A phenylalanine on one of the target's strands lies beneath the CDR3 loop of the starting binder, with charged side chains nearby. The target is a bacterial DUF669 domain-containing protein, and the binder is a nanobody, numbered sequentially along its chain. Every structure and binding outcome here is a computed prediction, not a measurement.

Target sequence: MNVRAVFPSPWISCDDLGNRKFELVIKAVTVEQVHDRQTNQKVNKMVVSFAEAKKRFIVNKTQAFALAALCGSDETEQWIGKRIALRAGKAHNGKPTIVVEAAAVQAPAVHLDNGESAQ

Starting binder: QVQLVESGGGLVQTGGSLRLSCAASGRTFSRYDMGWFRQAPGKEREFVSSIDWSGSDTFYANSVKGRFTISRDNAKNTVYLQMNSLKAEDTAVYYCAALTSPLLLPIRRSAYDYWGQGTQVTVSS

Backbone model:
């Protein structure tokens, strides 16, 4: 029995990304109550979902500011439909972290607003 | 690297049944989520069904729910699609596909890393 198959995480981890870079379109940005293992309490977190992904991204402060810069706005409503990339990386303290980067401009993305859309 | 070979396609009358098989070559079949897609002439390849590596999570397109059943046998490196109550609109080339990422939605064609050659299913009145 594989323990991870019995208790799957709804949250994107570095293990999910491996050594690949995933280009994803932001579908929704929400604030959700999640269990924080460090504090053993439920806390509100910024959560980003993507059109292409079955897992969602719990966003820390560094990642939120990177998203704002990449999406060109501090208003999260303006992030919906933007294409960004995720990869596994390391924080300055050496711990695994998800790095948010600009997407490559090589193929059209599916937009969830009235921007570029698949025909 | 994996190779996928579909079989079991053919001609069947409306209301009939057909069972597709997809044999995978390679050592790591049990690590892959698997999907079936289909493509009718002049149409985009569309999602039909998927099953996760363990066999516990299955997904179906609305057009096939209740009629099609996906299953897998990891000992035989094979995934199956049981198609019952077939309709003319089920006529298509059916493709088996393998998805290695735990992140991507199995309904998205772009999520799949490996594809078979396809097998023709034709449903006639």
């Amino acid at each position: 029995m594989n323990v991870r198959a019995v208790f799957p995480s709804p949250w994107i981890s570095c293990d999910d990304l491996g050594n690949r870079k995933f280009e994803l379109v932001i579908k929704a940005v929400t604030v959700e109550q999640v269990h924080d293992r460090q504090t053993n309490q439920k806390v509100n977190k910024m959560v980003v979902s993507f059109a292409e992904a079955k897992k969602r991204f719990i966003v820390n402060k560094t990642q939120a500011f990177a998203l704002a810069a990449l999406c060109g706005s501090d208003e999260t409503e303006q992030w919906i439909g933007k294409r960004i990339a995720l990869r596994a990386g390391k924080a300055h303290n050496g711990k695994p972290t998800i790095v948010v980067e600009a997407a490559a401009v090589q193929a059209p993305a599916v937009h969830l607003d009235n921007g570029e859309s698949a025909q | 690297q994996v190779q996928l070979v579909e079989s079991g396609g053919g001609l069947v009358q409306t209301g009939g049944s057909l069972r597709l098989s997809c044999a995978a070559s390679g050592r790591t079949f049990s690590r892959y989520d698997m999907g079936w897609f289909r493509q009718a002439p002049g149409k985009e390849r569309e999602f039909v069904s998927s099953i996760d590596w363990s066999g516990s999570d299955t997904f179906y397109a609305n057009s096939v729910k209740g009629r099609f059943t996906i299953s897998r046998d990891n000992a035989k490196n094979t995934v199956y699609l049981q198609m019952n109550s077939l309709k003319a609109e089920d006529t298509a080339v059916y493709y088996c596909a393998a998805l290695t990422s735990p992140l991507l939605l199995p309904i998205r064609r772009s999520a799949y890393d490996y594809w078979g050659q396809g097998t023709q299913v034709t449903v006639s009145s």

The binder's CDR3 meets the target's Phe22 through Ser101, Leu103 and Leu104, and forms backbone hydrogen bonds with the target's Glu52 and Lys54. Binder Asp33 and Asp113 make salt bridges to target Lys54 and Arg20, respectively. Each variant is built on the reference, meaning the best design so far. Changed positions are always the binder's, and the residues they contact are the target's.

## Variant 1: Ser101

The predicted outcome for lysine in place of Ser101, compared with the reference, is a wash. Lysine keeps serine's contact with Phe22 and reaches Arg20, bringing like charges together. Neighbouring binder residues gain contacts while binder Pro102 leaves Asp16, so the effects may cancel. The reference stays.

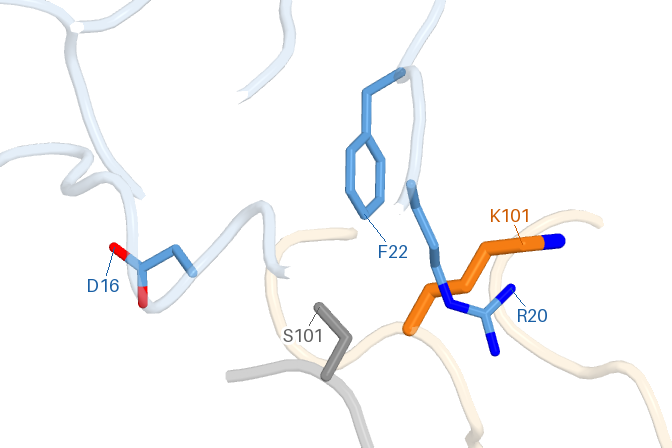
Lysine (orange) in place of Ser101 (gray), with target Asp16, Arg20 and Phe22 (blue). The close-ups each come from a single predicted structure, whose polar contacts are dashed; some don't hold up in repeat predictions, and the text doesn't count them.

## Variant 2: Pro102 and Arg108

The variant with leucine in place of Pro102 and threonine in place of Arg108 is predicted to bind worse. Proline rests against Asp16, which leucine only grazes. Threonine lacks arginine's reach and loses the hydrogen bond to the Ala51 backbone. The binder shifts and its Ser101 leaves Phe22. Either change could be responsible, and neither is kept.

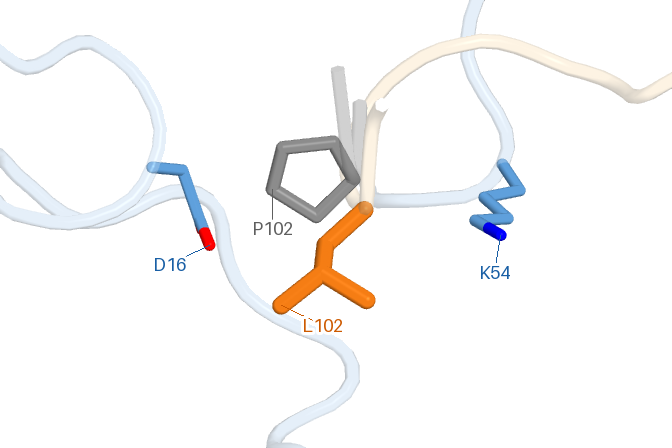
Leucine in place of Pro102, with target Asp16 and Lys54.

## Variant 3: Trp53 and Leu103

Isoleucine in place of Trp53, with glycine in place of Leu103, produces far looser predicted binding. No reliable complex emerges. In the reference, Trp53 in CDR2 lies against Ala5, and Leu103 nestles among Ile12, Phe22 and Ala53. Removing that hydrophobic side chain is a plausible cause, though the changes are not separated. Both are dropped.

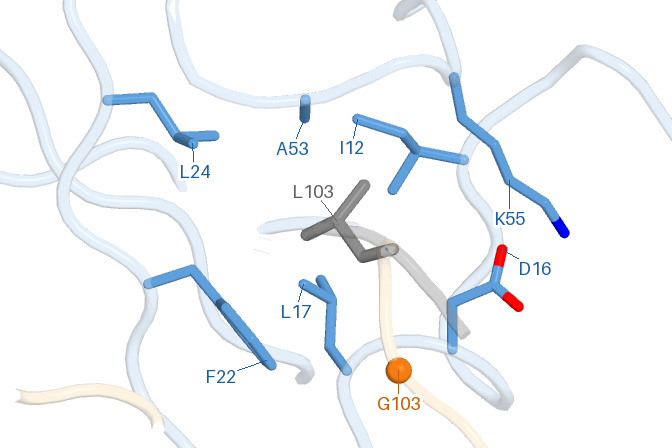
Glycine in place of Leu103, with target residues including Ile12, Phe22 and Ala53.

## Variant 4: Leu105

For lysine in place of Leu105, the computed outcome is a gain. Lysine preserves the backbone hydrogen bond with Glu52 and the contacts along Glu52, Ala53 and Lys54, and adds a hydrogen bond to the Ala51 backbone. Binder Arg108 also comes against Glu52. A long side chain with a polar tip seems to suit this loop, despite the positive Lys27 nearby. This becomes the reference.

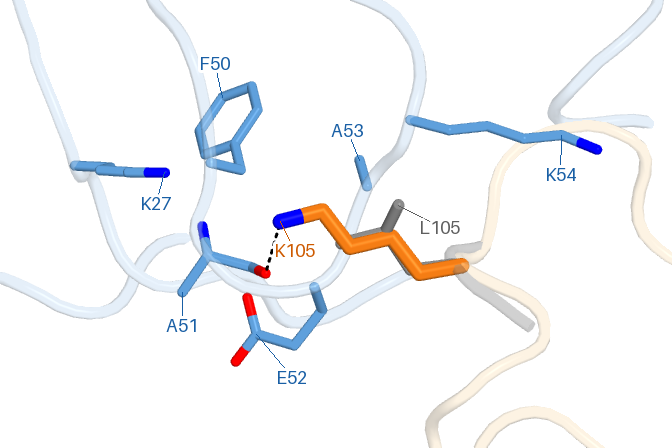
Lysine in place of Leu105, with target Lys27 and Phe50 through Lys54.

## Variant 5: Trp53

With phenylalanine in place of Trp53, modelled binding is judged equivalent. The smaller ring retains the contacts with Asn2 and Ala5 and adds Arg4. Binder Arg31 now also lies near Arg4, and repulsion may offset any benefit. Tryptophan stays in the reference.

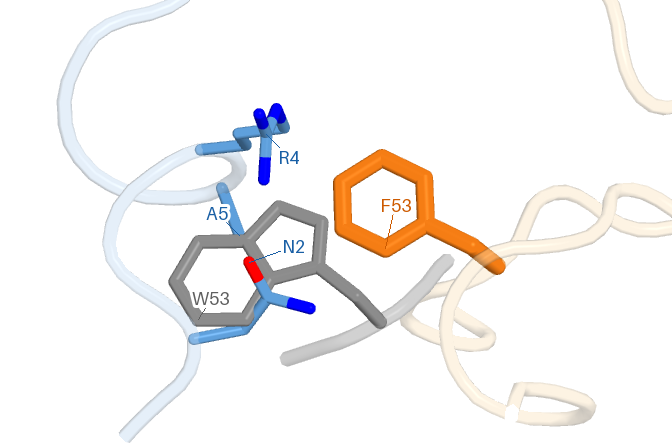
Phenylalanine in place of Trp53, with target Asn2, Arg4 and Ala5.

## Variant 6: Leu104

Proline in place of Leu104 gives much weaker predicted binding, with no dependable placement of the binder. Leucine lies against Phe22 and Glu52, between the binder residues that pair with the target's backbone. Proline probably both shortens that contact and distorts the loop. Leucine stays.

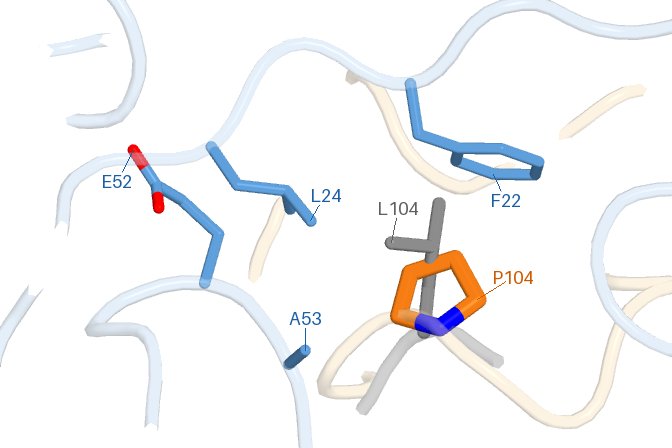
Proline in place of Leu104, with target Phe22, Leu24, Glu52 and Ala53.

## Variant 7: Pro106

The expected result of lysine in place of Pro106 is a loss. Proline has no lasting target contact, and lysine merely brushes Lys54, so the contacts explain little. Proline may help hold the loop's shape, and it is retained.

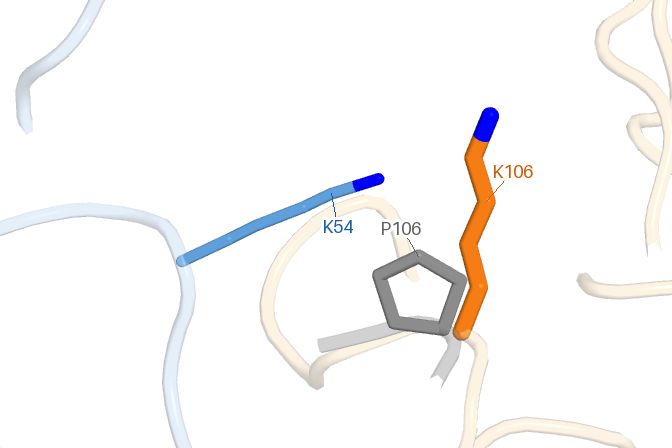
Lysine in place of Pro106, with target Lys54.

## Variant 8: Ser101 and Arg108

The variant with glycine in place of Ser101 and lysine in place of Arg108 is predicted to be worse. Glycine gives up Phe22. Lysine loses arginine's hydrogen bond to the Ala51 backbone and only skims Ala51 and Glu52, and the binder repositions. The blame cannot be divided, and the reference stands.

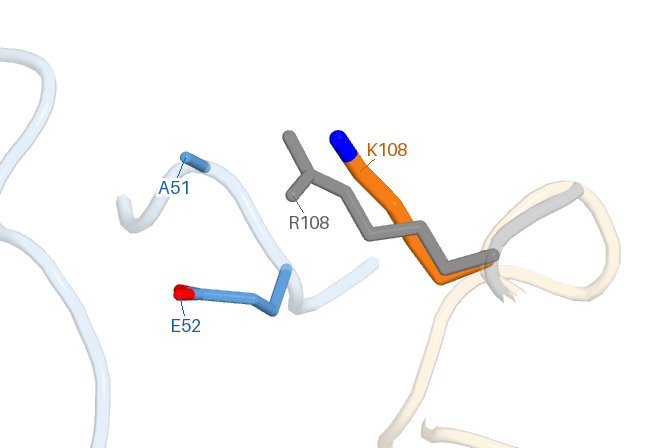
Lysine in place of Arg108, with target Ala51 and Glu52.

## Variant 9: Arg31 and Pro102

Asparagine in place of Arg31, with threonine in place of Pro102, produces tighter predicted binding. In CDR1, where arginine has no steady partner, asparagine hydrogen-bonds to the Asn2 backbone. Threonine turns a simple contact with Asp16 into a hydrogen bond, as suits a hydroxyl facing a carboxylate. These gains apparently outweigh binder Ser101 leaving Phe22 and binder Arg108 losing its bond to Ala51. Both changes enter the reference.

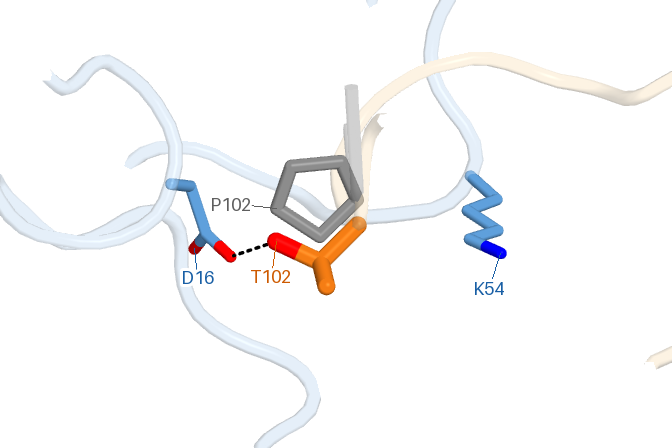
Threonine in place of Pro102, with target Asp16 and Lys54.

## Variant 10: Asn31

The computed outcome for glycine in place of Asn31 is a wash. The contact and hydrogen bond with Asn2 disappear, and the binder moves. That bond therefore looks dispensable, which hints that the previous gain owes more to threonine or to removing arginine. Asparagine stays.

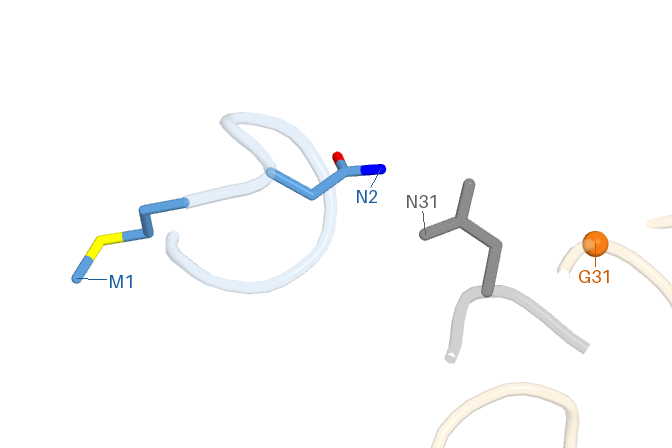
Glycine in place of Asn31, with target Met1 and Asn2.

## Variant 11: Lys105 and Arg108

With isoleucine in place of Lys105 and methionine in place of Arg108, modelled binding is judged far worse. Isoleucine keeps the backbone pairing with Glu52 but loses lysine's hydrogen bond to Ala51. Methionine touches Glu52 without the salt bridge that arginine makes in this reference, and the binder shifts. Losing both polar interactions probably accounts for the result. Neither change is kept.

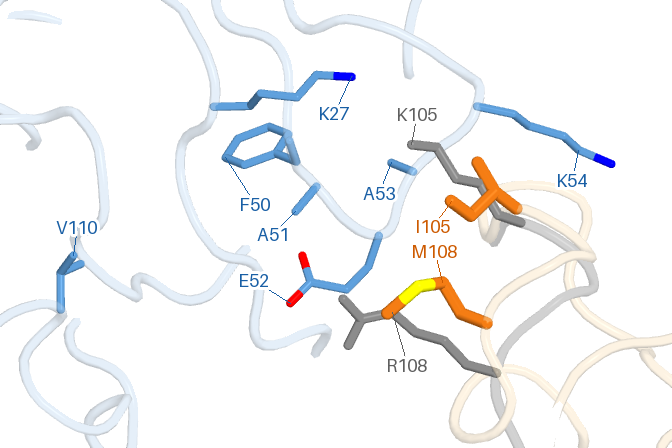
Isoleucine in place of Lys105 and methionine in place of Arg108, with target residues including Lys27, Ala51 and Glu52.

## Variant 12: Leu103 and Ser110

Proline in place of Leu103, with threonine in place of Ser110, yields far looser predicted binding and no credible complex. Serine is marginal to the interface, whereas leucine provides hydrophobic contact and a backbone hydrogen bond with Lys54. Proline is shorter and has no amide hydrogen to donate, making it the likelier culprit. The reference stays.

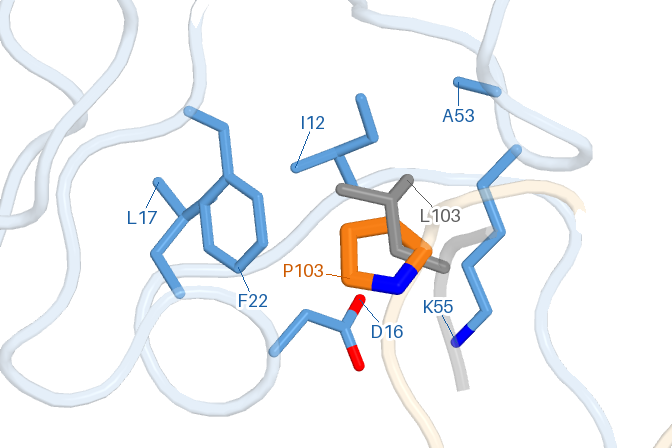
Proline in place of Leu103, with target residues including Ile12, Phe22 and Ala53.

## Variant 13: Leu103 and Ile107

For proline in place of Leu103 and leucine in place of Ile107, the predicted outcome is a large loss. Again the binder cannot be placed with confidence. Isoleucine only grazes Glu116 and its replacement is conservative, so suspicion falls on the proline shared with the previous variant. Both changes are dropped.

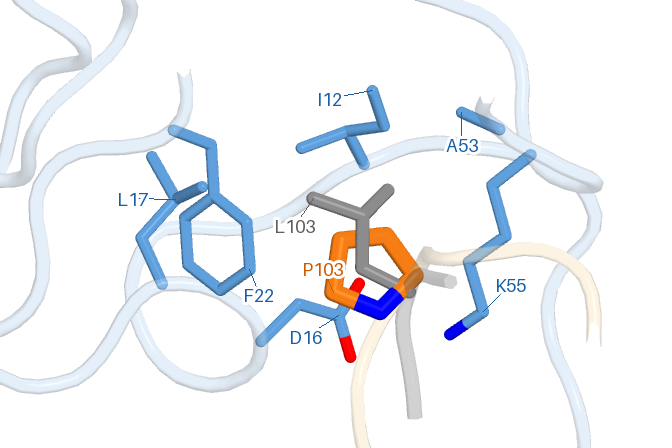
Proline in place of Leu103, with target residues including Ile12, Leu17 and Phe22.

## Variant 14: Trp53 and Arg108

The variant with phenylalanine in place of Trp53 and lysine in place of Arg108 is predicted to bind better. Tryptophan here touches only Ala5, while phenylalanine spans Asn2, Arg4 and Ala5. The binder resettles, and its Asn31 gains a backbone hydrogen bond to Arg4. Lysine abandons the Glu52 salt bridge and just brushes His111.

Earlier, phenylalanine was neutral and this lysine was part of a loss, so context seems to matter. The absence of binder Arg31 may ease the approach to Arg4, but neither change can take sole credit. Both join the reference.

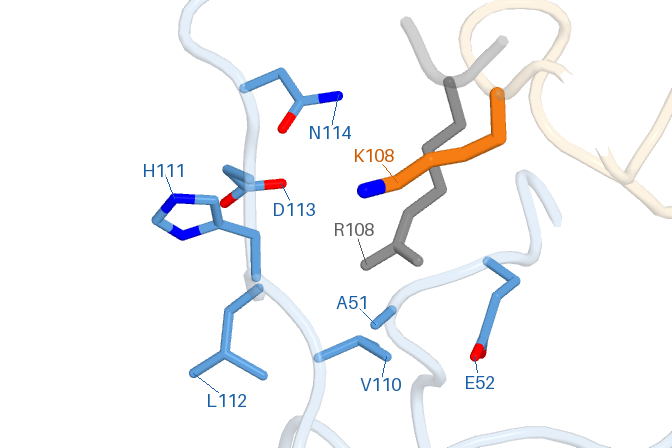
Lysine in place of Arg108, with target residues including Ala51, Glu52 and His111.

## Variant 15: Leu104

Methionine in place of Leu104 produces looser predicted binding. It keeps Phe22 and Glu52 and even reaches Leu24, so the contacts do not explain the loss. Leucine's branched, less flexible side chain may simply fit better, and it stays.

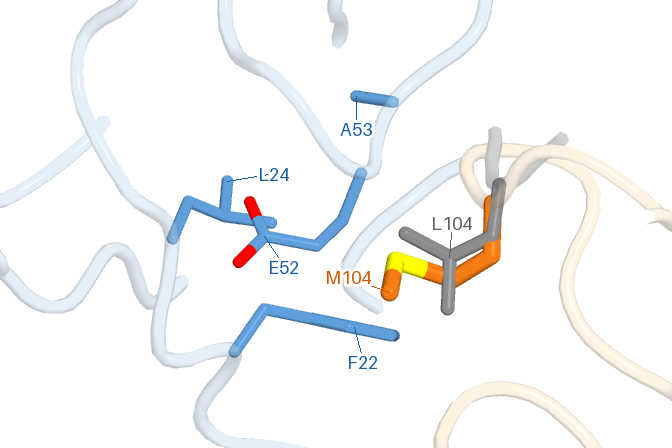
Methionine in place of Leu104, with target Phe22, Leu24, Glu52 and Ala53, and the old binder laid onto the new pose.

## Variant 16: Thr102

The computed outcome for leucine in place of Thr102 is a large loss. Leucine still touches Arg4 but cannot hydrogen-bond to Asp16. The binder shifts, its Asn31 loses the bond to Arg4, and its Phe53 leaves Asn2 and Arg4. As in variant 2, a bulky nonpolar group seems ill suited to this charged spot. Threonine stays.

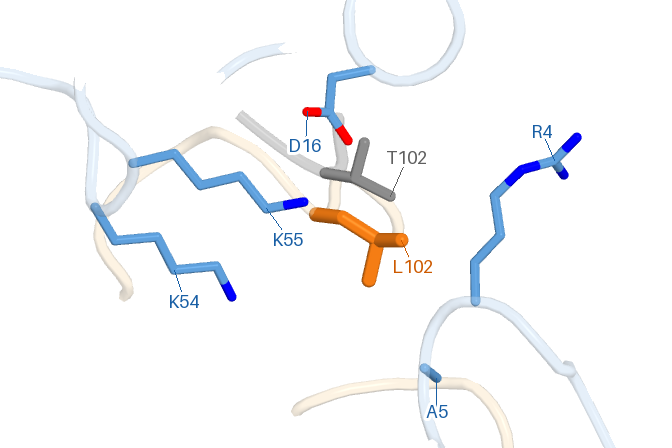
Leucine in place of Thr102, with target residues including Arg4, Asp16 and Lys54.

## The resulting design

The best design is variant 14, which carries Asn31, Phe53, Thr102, Lys105 and Lys108. It is predicted to bind far better than the starting binder, with a confidently modelled interface.

Final binder: QVQLVESGGGLVQTGGSLRLSCAASGRTFSNYDMGWFRQAPGKEREFVSSIDFSGSDTFYANSVKGRFTISRDNAKNTVYLQMNSLKAEDTAVYYCAALTSTLLKPIKRSAYDYWGQGTQVTVSS

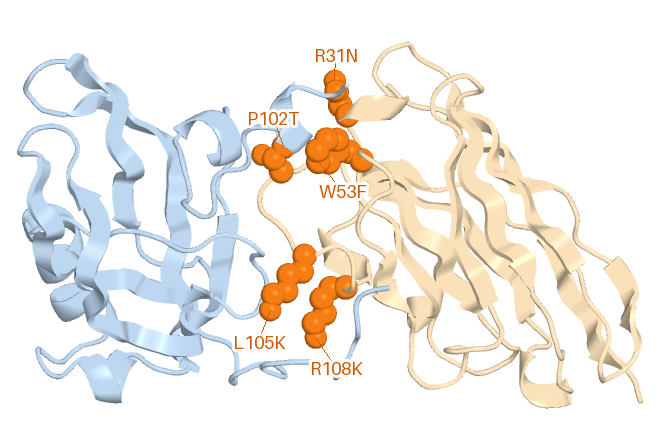
The final complex, with the target pale blue, the binder pale orange and side chains that differ from the start as orange spheres.

## What the target wants

The predictions favor a CDR3 with a hydrophobic centre and polar flanks. Binder Leu103 and Leu104 cover the target's Phe22 region, while the loop's backbone pairs with target Glu52 and Lys54. On one side, binder position 102 suits a small hydrogen-bond donor for target Asp16. On the other, position 105 suits a lysine that reaches the target's Ala51 backbone.

Binder Asp33 and Asp113 retain their salt bridges, though neither is varied. An aromatic ring at binder position 53 fits the target's N-terminal residues. Positions 31 and 101 tolerate some change, and the preference at 108 depends on context.

The predictions argue against leucine at 102, proline or methionine at 104, and lysine in place of Pro106. On the evidence of paired changes, they also disfavor glycine or proline at 103, and making both 105 and 108 nonpolar.